# Fitting a nanobody to a hydrophobic surface of an MGMT family protein

A surface of leucines, isoleucines and exposed backbone poses a double chemical problem: a binder must cover nonpolar side chains while finding partners for the polar groups it takes out of water. The site considered here, on an MGMT family protein from the TACK group, spreads these features across a strand, helices and loops. Every structure and outcome below is a model's prediction, and none comes from experiment.

Target sequence: MPLLVYQIKEGKIRRAKIEDYIEIVSAILQLIPEGRVSSYGSIAKALNVNPKLIGKIMKLNKHPIVYPCHRIIKSDGKIGGYSGPGGQKFKKMLLEFEGVKILKNDRVDLESFIDINDLCR

Starting nanobody: QVQLVESGGGLVQPGGSLRLSCAASGITFSRSIMGWYRQAPGKQRELVARSFPGGIMQYADSVKGRFTISRDNDKSTVYLQMNSLKPEDTAVYYCNIFGLIPGGSGTDSSWGQGTQVTVSS

Computed backbone of the complex, before any changes:
Amino acid sequence: MPLLVYQIKEGKIRRAKIEDYIEIVSAILQLIPEGRVSSYGSIAKALNVNPKLIGKIMKLNKHPIVYPCHRIIKSDGKIGGYSGPGGQKFKKMLLEFEGVKILKNDRVDLESFIDINDLCR
Amino acid sequence: QVQLVESGGGLVQPGGSLRLSCAASGITFSRSIMGWYRQAPGKQRELVARSFPGGIMQYADSVKGRFTISRDNDKSTVYLQMNSLKPEDTAVYYCNIFGLIPGGSGTDSSWGQGTQVTVSS
Repeated sequence: MPLLVYQIKEGKIRRAKIEDYIEIVSAILQLIPEGRVSSYGSIAKALNVNPKLIGKIMKLNKHPIVYPCHRIIKSDGKIGGYSGPGGQKFKKMLLEFEGVKILKNDRVDLESFIDINDLCR
Repeated sequence: QVQLVESGGGLVQPGGSLRLSCAASGITFSRSIMGWYRQAPGKQRELVARSFPGGIMQYADSVKGRFTISRDNDKSTVYLQMNSLKPEDTAVYYCNIFGLIPGGSGTDSSWGQGTQVTVSS
């Protein structure tokens, strides 16, 4: 299922480009509240794209405070990397301050997980 | 509390048109992800169309070119314009919304009760 964009100024529809995927992922990030997390795989399923594209987009996030990419974890429940200052250690600290319970081996408690693809249930 | 009110279903001849509406309350509508899903007898529920913030849209291949999803943020309403209807489009159509709860830090995913669309041969 391709993503389409309505071009308001032209009154036309076009196929989505990388910039539009960045905008969608940024909007999804703002839907993940403090104390909750989601996964690269969950977002990728919702958009019908490869999870590697989601990872690439997270690395392009220039505004991590506004677009909280630290709330995206790996599909196995592990925290994963963080491209922002302080790396994974800082990501873990942010999640803990937000009330996310982190178990041994840097696994996030599933109680905190939001499945973005859950819109299809 | 999130509430969804669906309308616009009915009986139509092949080749006809219908417009479905889904009015939402209790959610931050403009930043929400919204979709129309359908379920035919004996089949699983499937995504028909999805609207993302920023005028970005997603369509099932089976409805591309015939159906148009749109939203009106001022009325907190998402629409599905269905043209060139076929008997295969006969189903219960459901509205879904995923977004932020106003005044809170939470999100919610909610479904309408469904509206019947019947395309008779």

Residues are numbered sequentially along each chain, not by an antibody scheme. Substitutions are always in the nanobody, and target residues are marked as such. Each step modifies the incumbent, the best design so far, and is compared with it.

## CDR2 and the neighbouring CDR3 contacts

Step 1 makes R50L + N96E. R50, in CDR2, hydrogen-bonds to the backbone of target A46, while N96, in CDR3, only grazes target L119. The variant comes out far behind in the prediction, and the model cannot place it reliably. Leucine cannot donate arginine's hydrogen bond, and glutamate brings a charge near a nonpolar residue; either could be responsible.

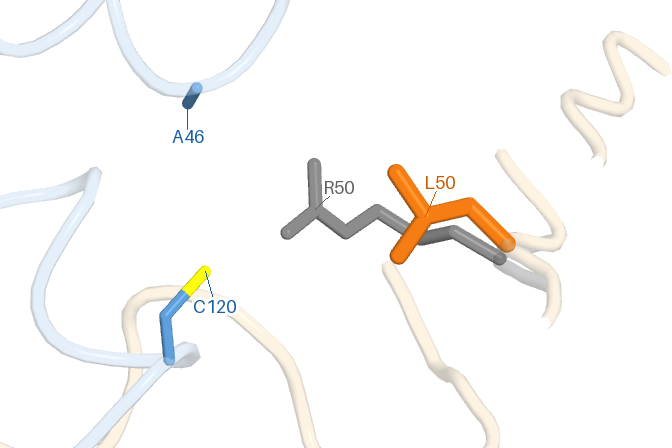
R50L near target A46 and C120, overlaid on the earlier pose, with the old side chain gray, the new one orange and target residues blue. These views use one predicted model apiece and draw its polar contacts as dashes; some don't hold up in repeat predictions, and the text doesn't count them.

Step 2 combines G55N + L100Y. G55, in CDR2, pairs backbone to backbone with target Y6, and L100, in CDR3, rests against target L31. This design scores above the start and becomes the incumbent. N55 keeps the pairing and reaches target I8, while Y100 lies against target Q30 and L31 and hydrogen-bonds to the Q30 backbone. Both extend existing contacts, so the credit cannot be divided.

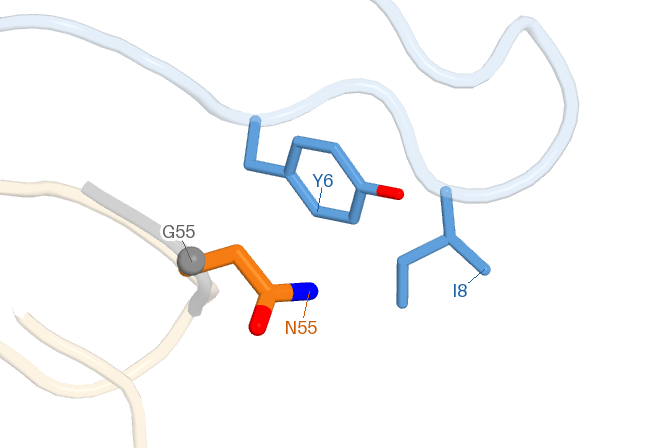
G55N beside target Y6 and I8.

Step 3 introduces R50Q + F52D, replacing the arginine bonded to target A46 and the CDR2 ring that sits among target L3, I24 and L47. The pair scores far below the incumbent, with no dependable bound arrangement. Burying aspartate in this oily pocket is probably costly, although the shorter, neutral glutamine may contribute.

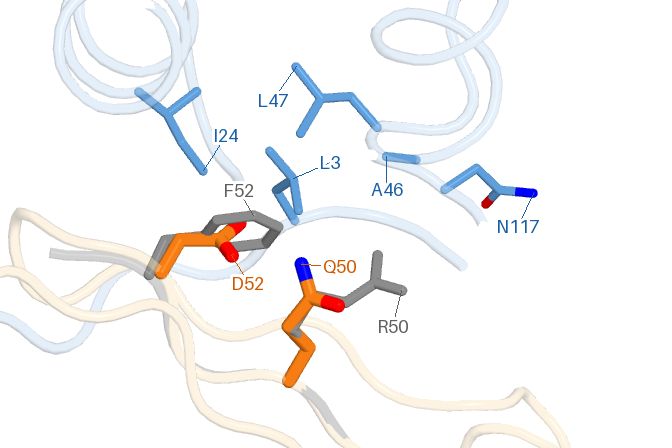
F52D + R50Q overlaid on the earlier pose, with target L3, I24, A46, L47 and N117.

Step 4 tests N96W alone, at the asparagine that just brushes target L119. It comes out behind in the prediction. Tryptophan does lean on L119 and hydrogen-bond to its backbone, but nanobody F98 loses contact with target I114. The bulky ring may win its contacts at a neighbour's expense.

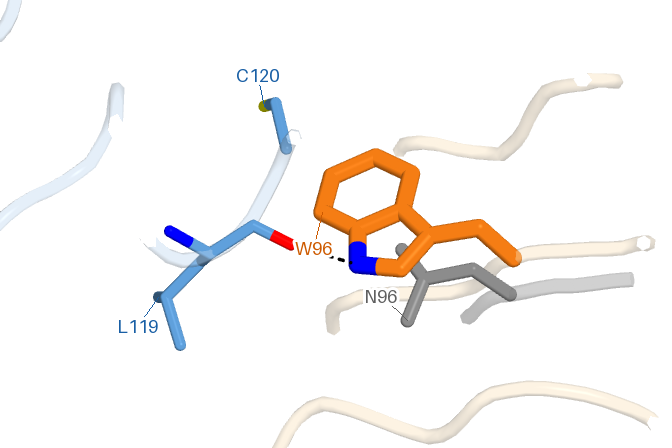
N96W beside target L119 and C120.

In step 5, N55G + Q58D changes two CDR2 residues. N55 touches target I8 and pairs with Y6; Q58 lies against target M1 and L3 and hydrogen-bonds to the backbones of M1 and A46. The result scores below the incumbent. Glycine keeps the pairing but loses I8, and D58 retains only L3, although Y100 gains target P33. Aspartate is shorter than glutamine and cannot donate to a backbone carbonyl, which plausibly explains part of the decline.

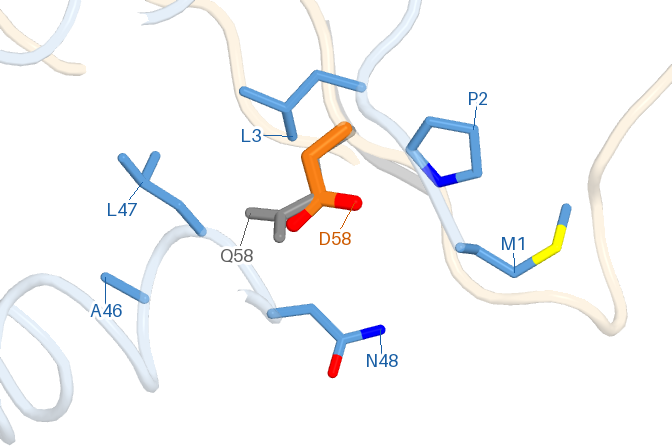
Q58D with target M1, P2, L3, A46, L47 and N48.

Step 6 applies R31A + R50I + Y100L. R31, in CDR1, skims target Q30 and L31, R50 bonds to target A46, and Y100 covers Q30 and L31. The prediction puts this variant far behind, without a trustworthy pose. The starting design accommodates L100, so that reversion seems an insufficient cause. Suspicion falls again on the loss of R50, though it is not isolated here.

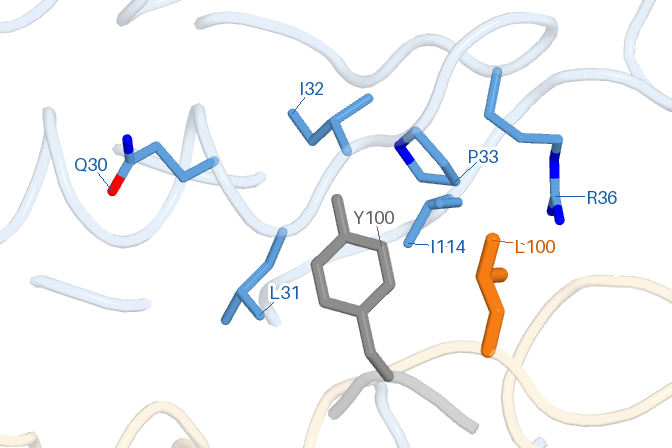
Y100L overlaid on the earlier pose, near target Q30, L31, P33 and I114.

## The pocket around target L3 and I24

Step 7 makes F52Y, adding a hydroxyl to the ring that contacts target L3, I24 and L47. The variant scores about level with the incumbent and is not retained. Tyrosine keeps I24 and L47 and hydrogen-bonds to the backbone of target A46, but loses L3. The gain and loss may roughly cancel.

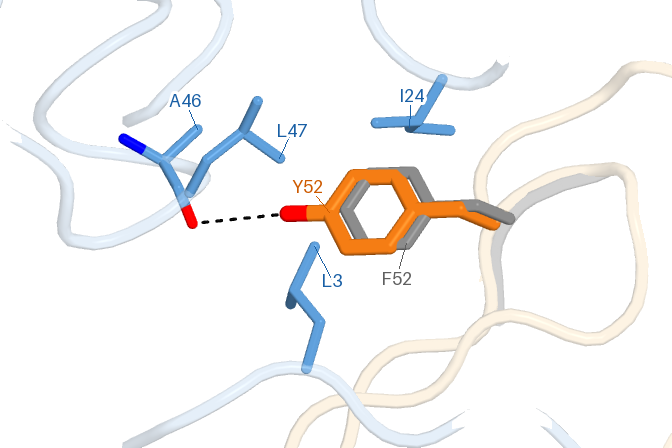
F52Y among target L3, I24, A46 and L47.

Step 8 brings together F52Y + I56L + P102R. F52 occupies the same pocket, I56 in CDR2 touches target L3 and D20, and P102 in CDR3 has no persistent partner. The combination comes out ahead in the prediction, and all three substitutions carry forward.

Y52 contacts target L3, I24 and L47, while L56 adds target V5 and I24 to its neighbours. R50 switches its backbone hydrogen bond from target A46 to I116. Since F52Y alone is neutral and R102 makes no lasting contact, leucine's better reach is the likeliest explanation, though an indirect effect of R102 remains possible.

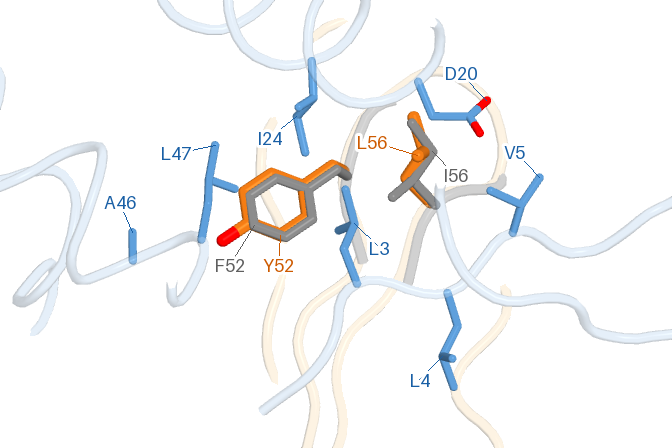
I56L + F52Y with target L3, V5, D20, I24, A46 and L47.

## The surface around target L31 and L119

Step 9 makes N96D + G99P in CDR3, where the old residues only lightly meet target L119 and L31, respectively. It scores far below the incumbent, and no reliable complex emerges. Such marginal contacts do not explain the drop. Proline may forbid a loop shape that glycine allows, or the acid may be poorly tolerated near L119.

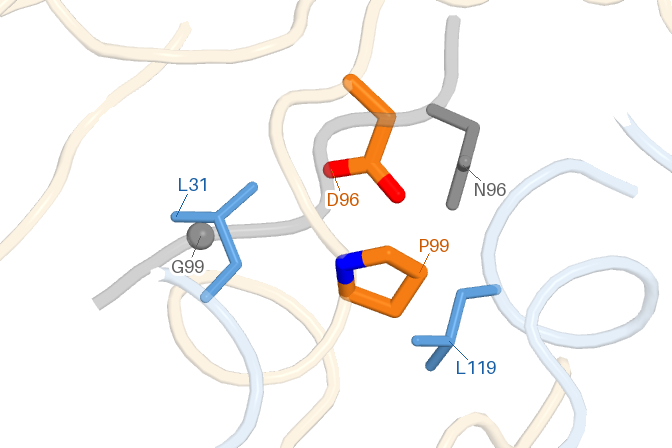
N96D + G99P overlaid on the earlier pose, beside target L31 and L119.

Step 10 pairs I33L + G54V. I33, in CDR1, bridges target L31 and L119, and G54, in CDR2, hardly reaches target E23. This design comes out behind in the prediction. V54 gains contact with target E23 and I24, but L33 loses L31 and R50 loses its bond to target I116. Isoleucine's branching may suit the bridge better, or valine may strain the CDR2 turn.

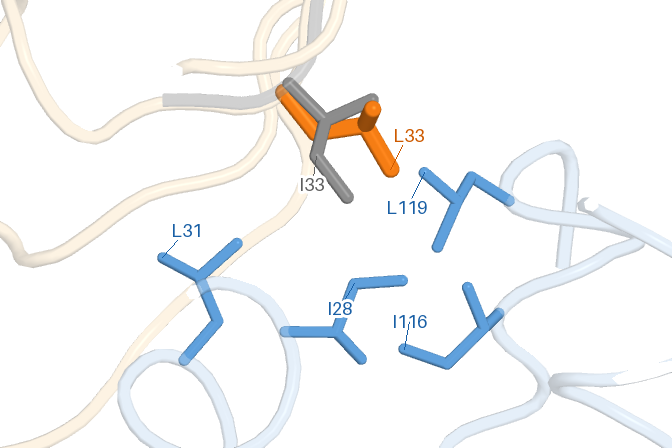
I33L with target I28, L31, I116 and L119.

## Aromatic contacts and the strand edge

Step 11 is Y52L + Y100L. Y52 sits among target L3, I24 and L47, while Y100 covers target Q30, L31 and P33 and bonds to the Q30 backbone. The variant scores far below the incumbent. L52 keeps only I24, and L100 only L31.

Elsewhere, P53, N96 and F98 gain contacts, but I33 loses target L119 and R50 loses backbone bonds to target I116 and N117. Hydrophobicity alone appears insufficient, since the leucines cover less of the target than the rings do.

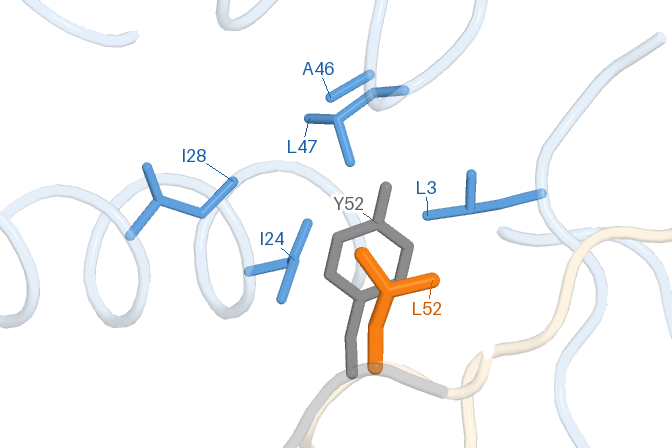
Y52L among target L3, I24, I28, A46 and L47.

Step 12 rewrites CDR2 with Y52K + L56K + M57W. Y52 and L56 share target L3 and I24, while M57 pairs with the backbone of target L4 and lies across L4, Y6 and I13. The design falls far behind in the prediction, and its placement is uncertain. Lysines on this hydrophobic patch are a likely burden, even with target D20 and E23 nearby, and tryptophan may crowd the strand.

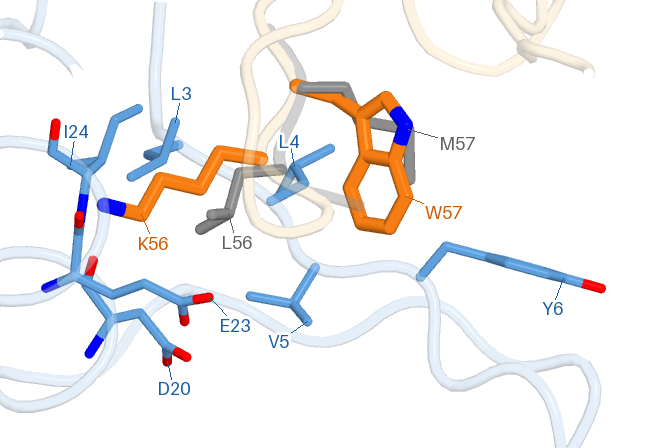
L56K + M57W overlaid on the earlier pose, with target L3, L4, V5, Y6, D20, E23 and I24.

Step 13 uses M57K + Y100E, replacing the methionine on the target strand and the tyrosine over target Q30, L31 and P33. It scores far below the incumbent, and the nanobody shifts position. K57 preserves the backbone pairing with target L4, but its side chain keeps only Y6. E100 scarcely meets L31, I33 loses target L119, and R50 loses both backbone partners. Charged groups seem poor replacements for these nonpolar surfaces, and backbone pairing does not compensate.

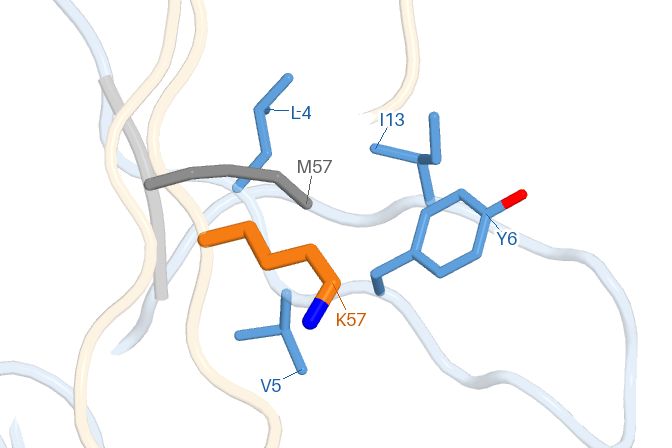
M57K along target L4, V5, Y6 and I13.

Step 14 makes F98E + S109F in CDR3. F98 nestles among target L31, I114 and L119, and S109 hydrogen-bonds to the L119 backbone. The prediction places the pair far behind and yields no convincing pose. Glutamate would put charge into a hydrophobic cluster, while phenylalanine swaps serine's hydroxyl for bulk. Either could disrupt this region.

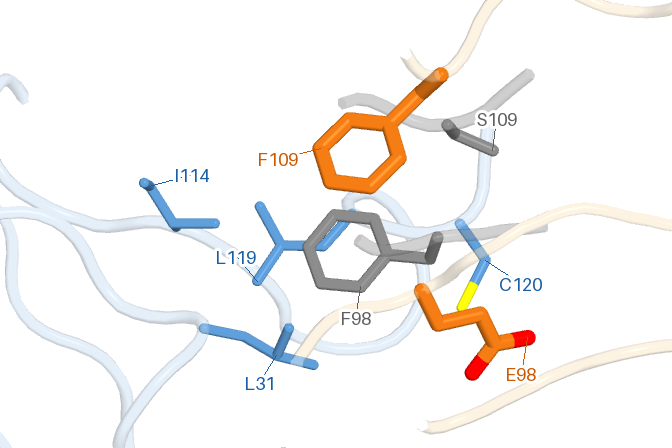
F98E + S109F overlaid on the earlier pose, with target L31, I114, L119 and C120.

Step 15 tests Y52H alone, in the pocket formed by target L3, I24 and L47. Histidine scores below tyrosine. It retains only I24, and although S109 gains contact with target L119, I33 loses that residue and R50 loses target I116. Because phenylalanine and tyrosine perform alike here, the pocket appears to prefer a larger, less polar ring than histidine offers.

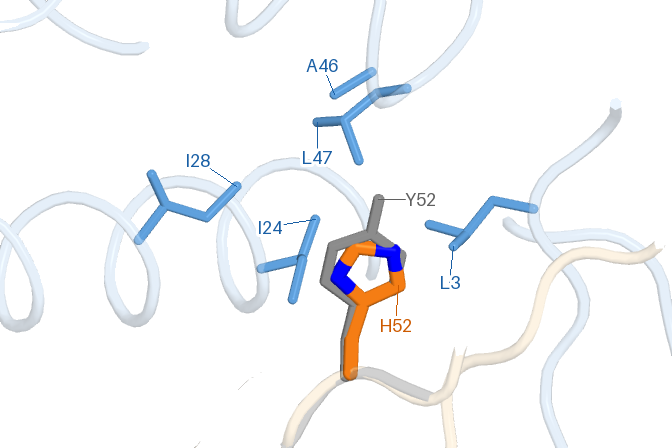
Y52H among target L3, I24, I28, A46 and L47.

In step 16, F98L + Y100L replaces the CDR3 rings that share target L31 and extend to I114 and L119 on one side, Q30 and P33 on the other. The variant comes out far behind in the prediction. L98 loses I114, and L100 holds only L31. R50 trades target I116 and N117 for A46, I33 loses L119, and framework Y37 gains a backbone bond to target C120. The smaller side chains probably leave this surface inadequately covered.

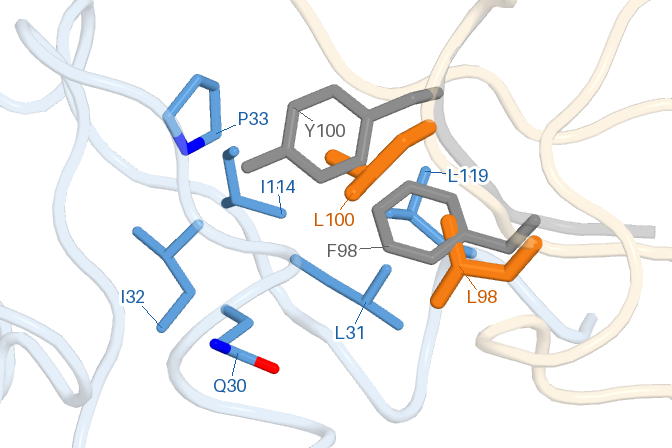
Y100L + F98L with target Q30, L31, P33, I114 and L119.

Step 17 makes L56F, at the leucine touching target L3, V5, D20 and I24. It scores above the incumbent and replaces it. Phenylalanine keeps these neighbours and adds target E23, while M57 exchanges target I13 for V5. This lone substitution suggests that a broad ring better fills the space between the target's strand and helix.

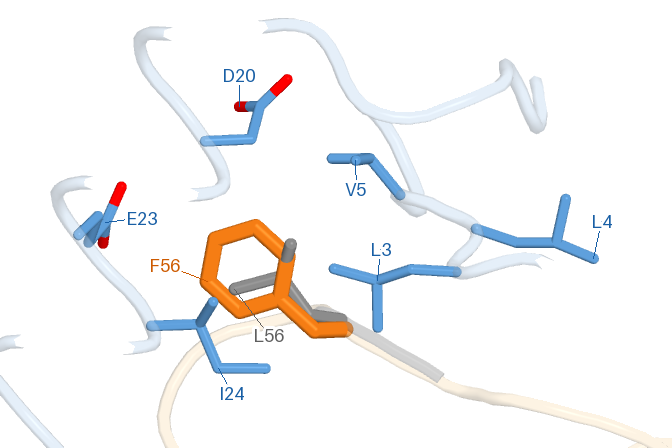
L56F with target L3, L4, V5, D20, E23 and I24.

## What the target wants from a binder

The design from step 17 is the best overall. It carries F52Y + G55N + I56F + L100Y + P102R, comes out far ahead of the start in the prediction, and has a confidently modelled interface.

Final nanobody: QVQLVESGGGLVQPGGSLRLSCAASGITFSRSIMGWYRQAPGKQRELVARSYPGNFMQYADSVKGRFTISRDNDKSTVYLQMNSLKPEDTAVYYCNIFGYIRGGSGTDSSWGQGTQVTVSS

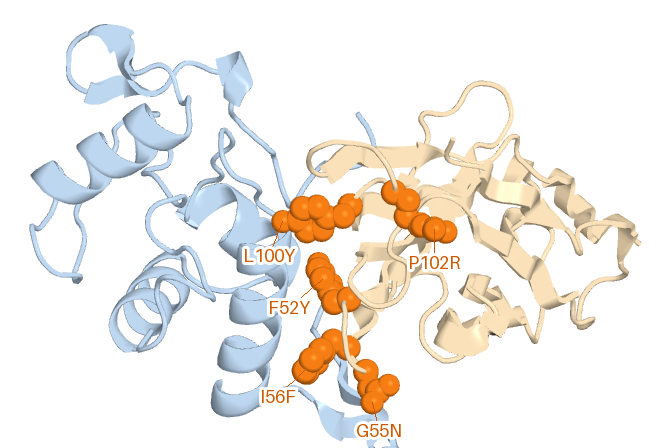
The final complex, with the target pale blue, the nanobody pale orange and side chains that differ from the start as orange spheres.

The predictions favor aromatic cover over two hydrophobic regions. Around target L3 and I24, the nanobody does best with phenylalanine or tyrosine at 52 and phenylalanine at 56, the preferences most directly supported by single substitutions. Around target L31, the favored residues are F98, reaching target I114 and L119, and Y100, reaching target Q30 and P33, with I33 alongside.

Backbone recognition accompanies this cover. N55 and M57 pair with the target strand while laying their side chains against it, and R50, Q58 and S109 offer hydrogen bonds to exposed target backbone. Every variant lacking R50 fares far worse, though each carries other substitutions too.

The predictions disfavor charge at nanobody positions 52, 56, 57, 98 and 100, smaller replacements for the aromatic rings, bulk or acid at 96, and proline at 99. Most of these cautions rest on combined substitutions. Overall, the modelled site favors broad, uncharged side chains on its hydrophobic patches and polar groups where they can reach its backbone.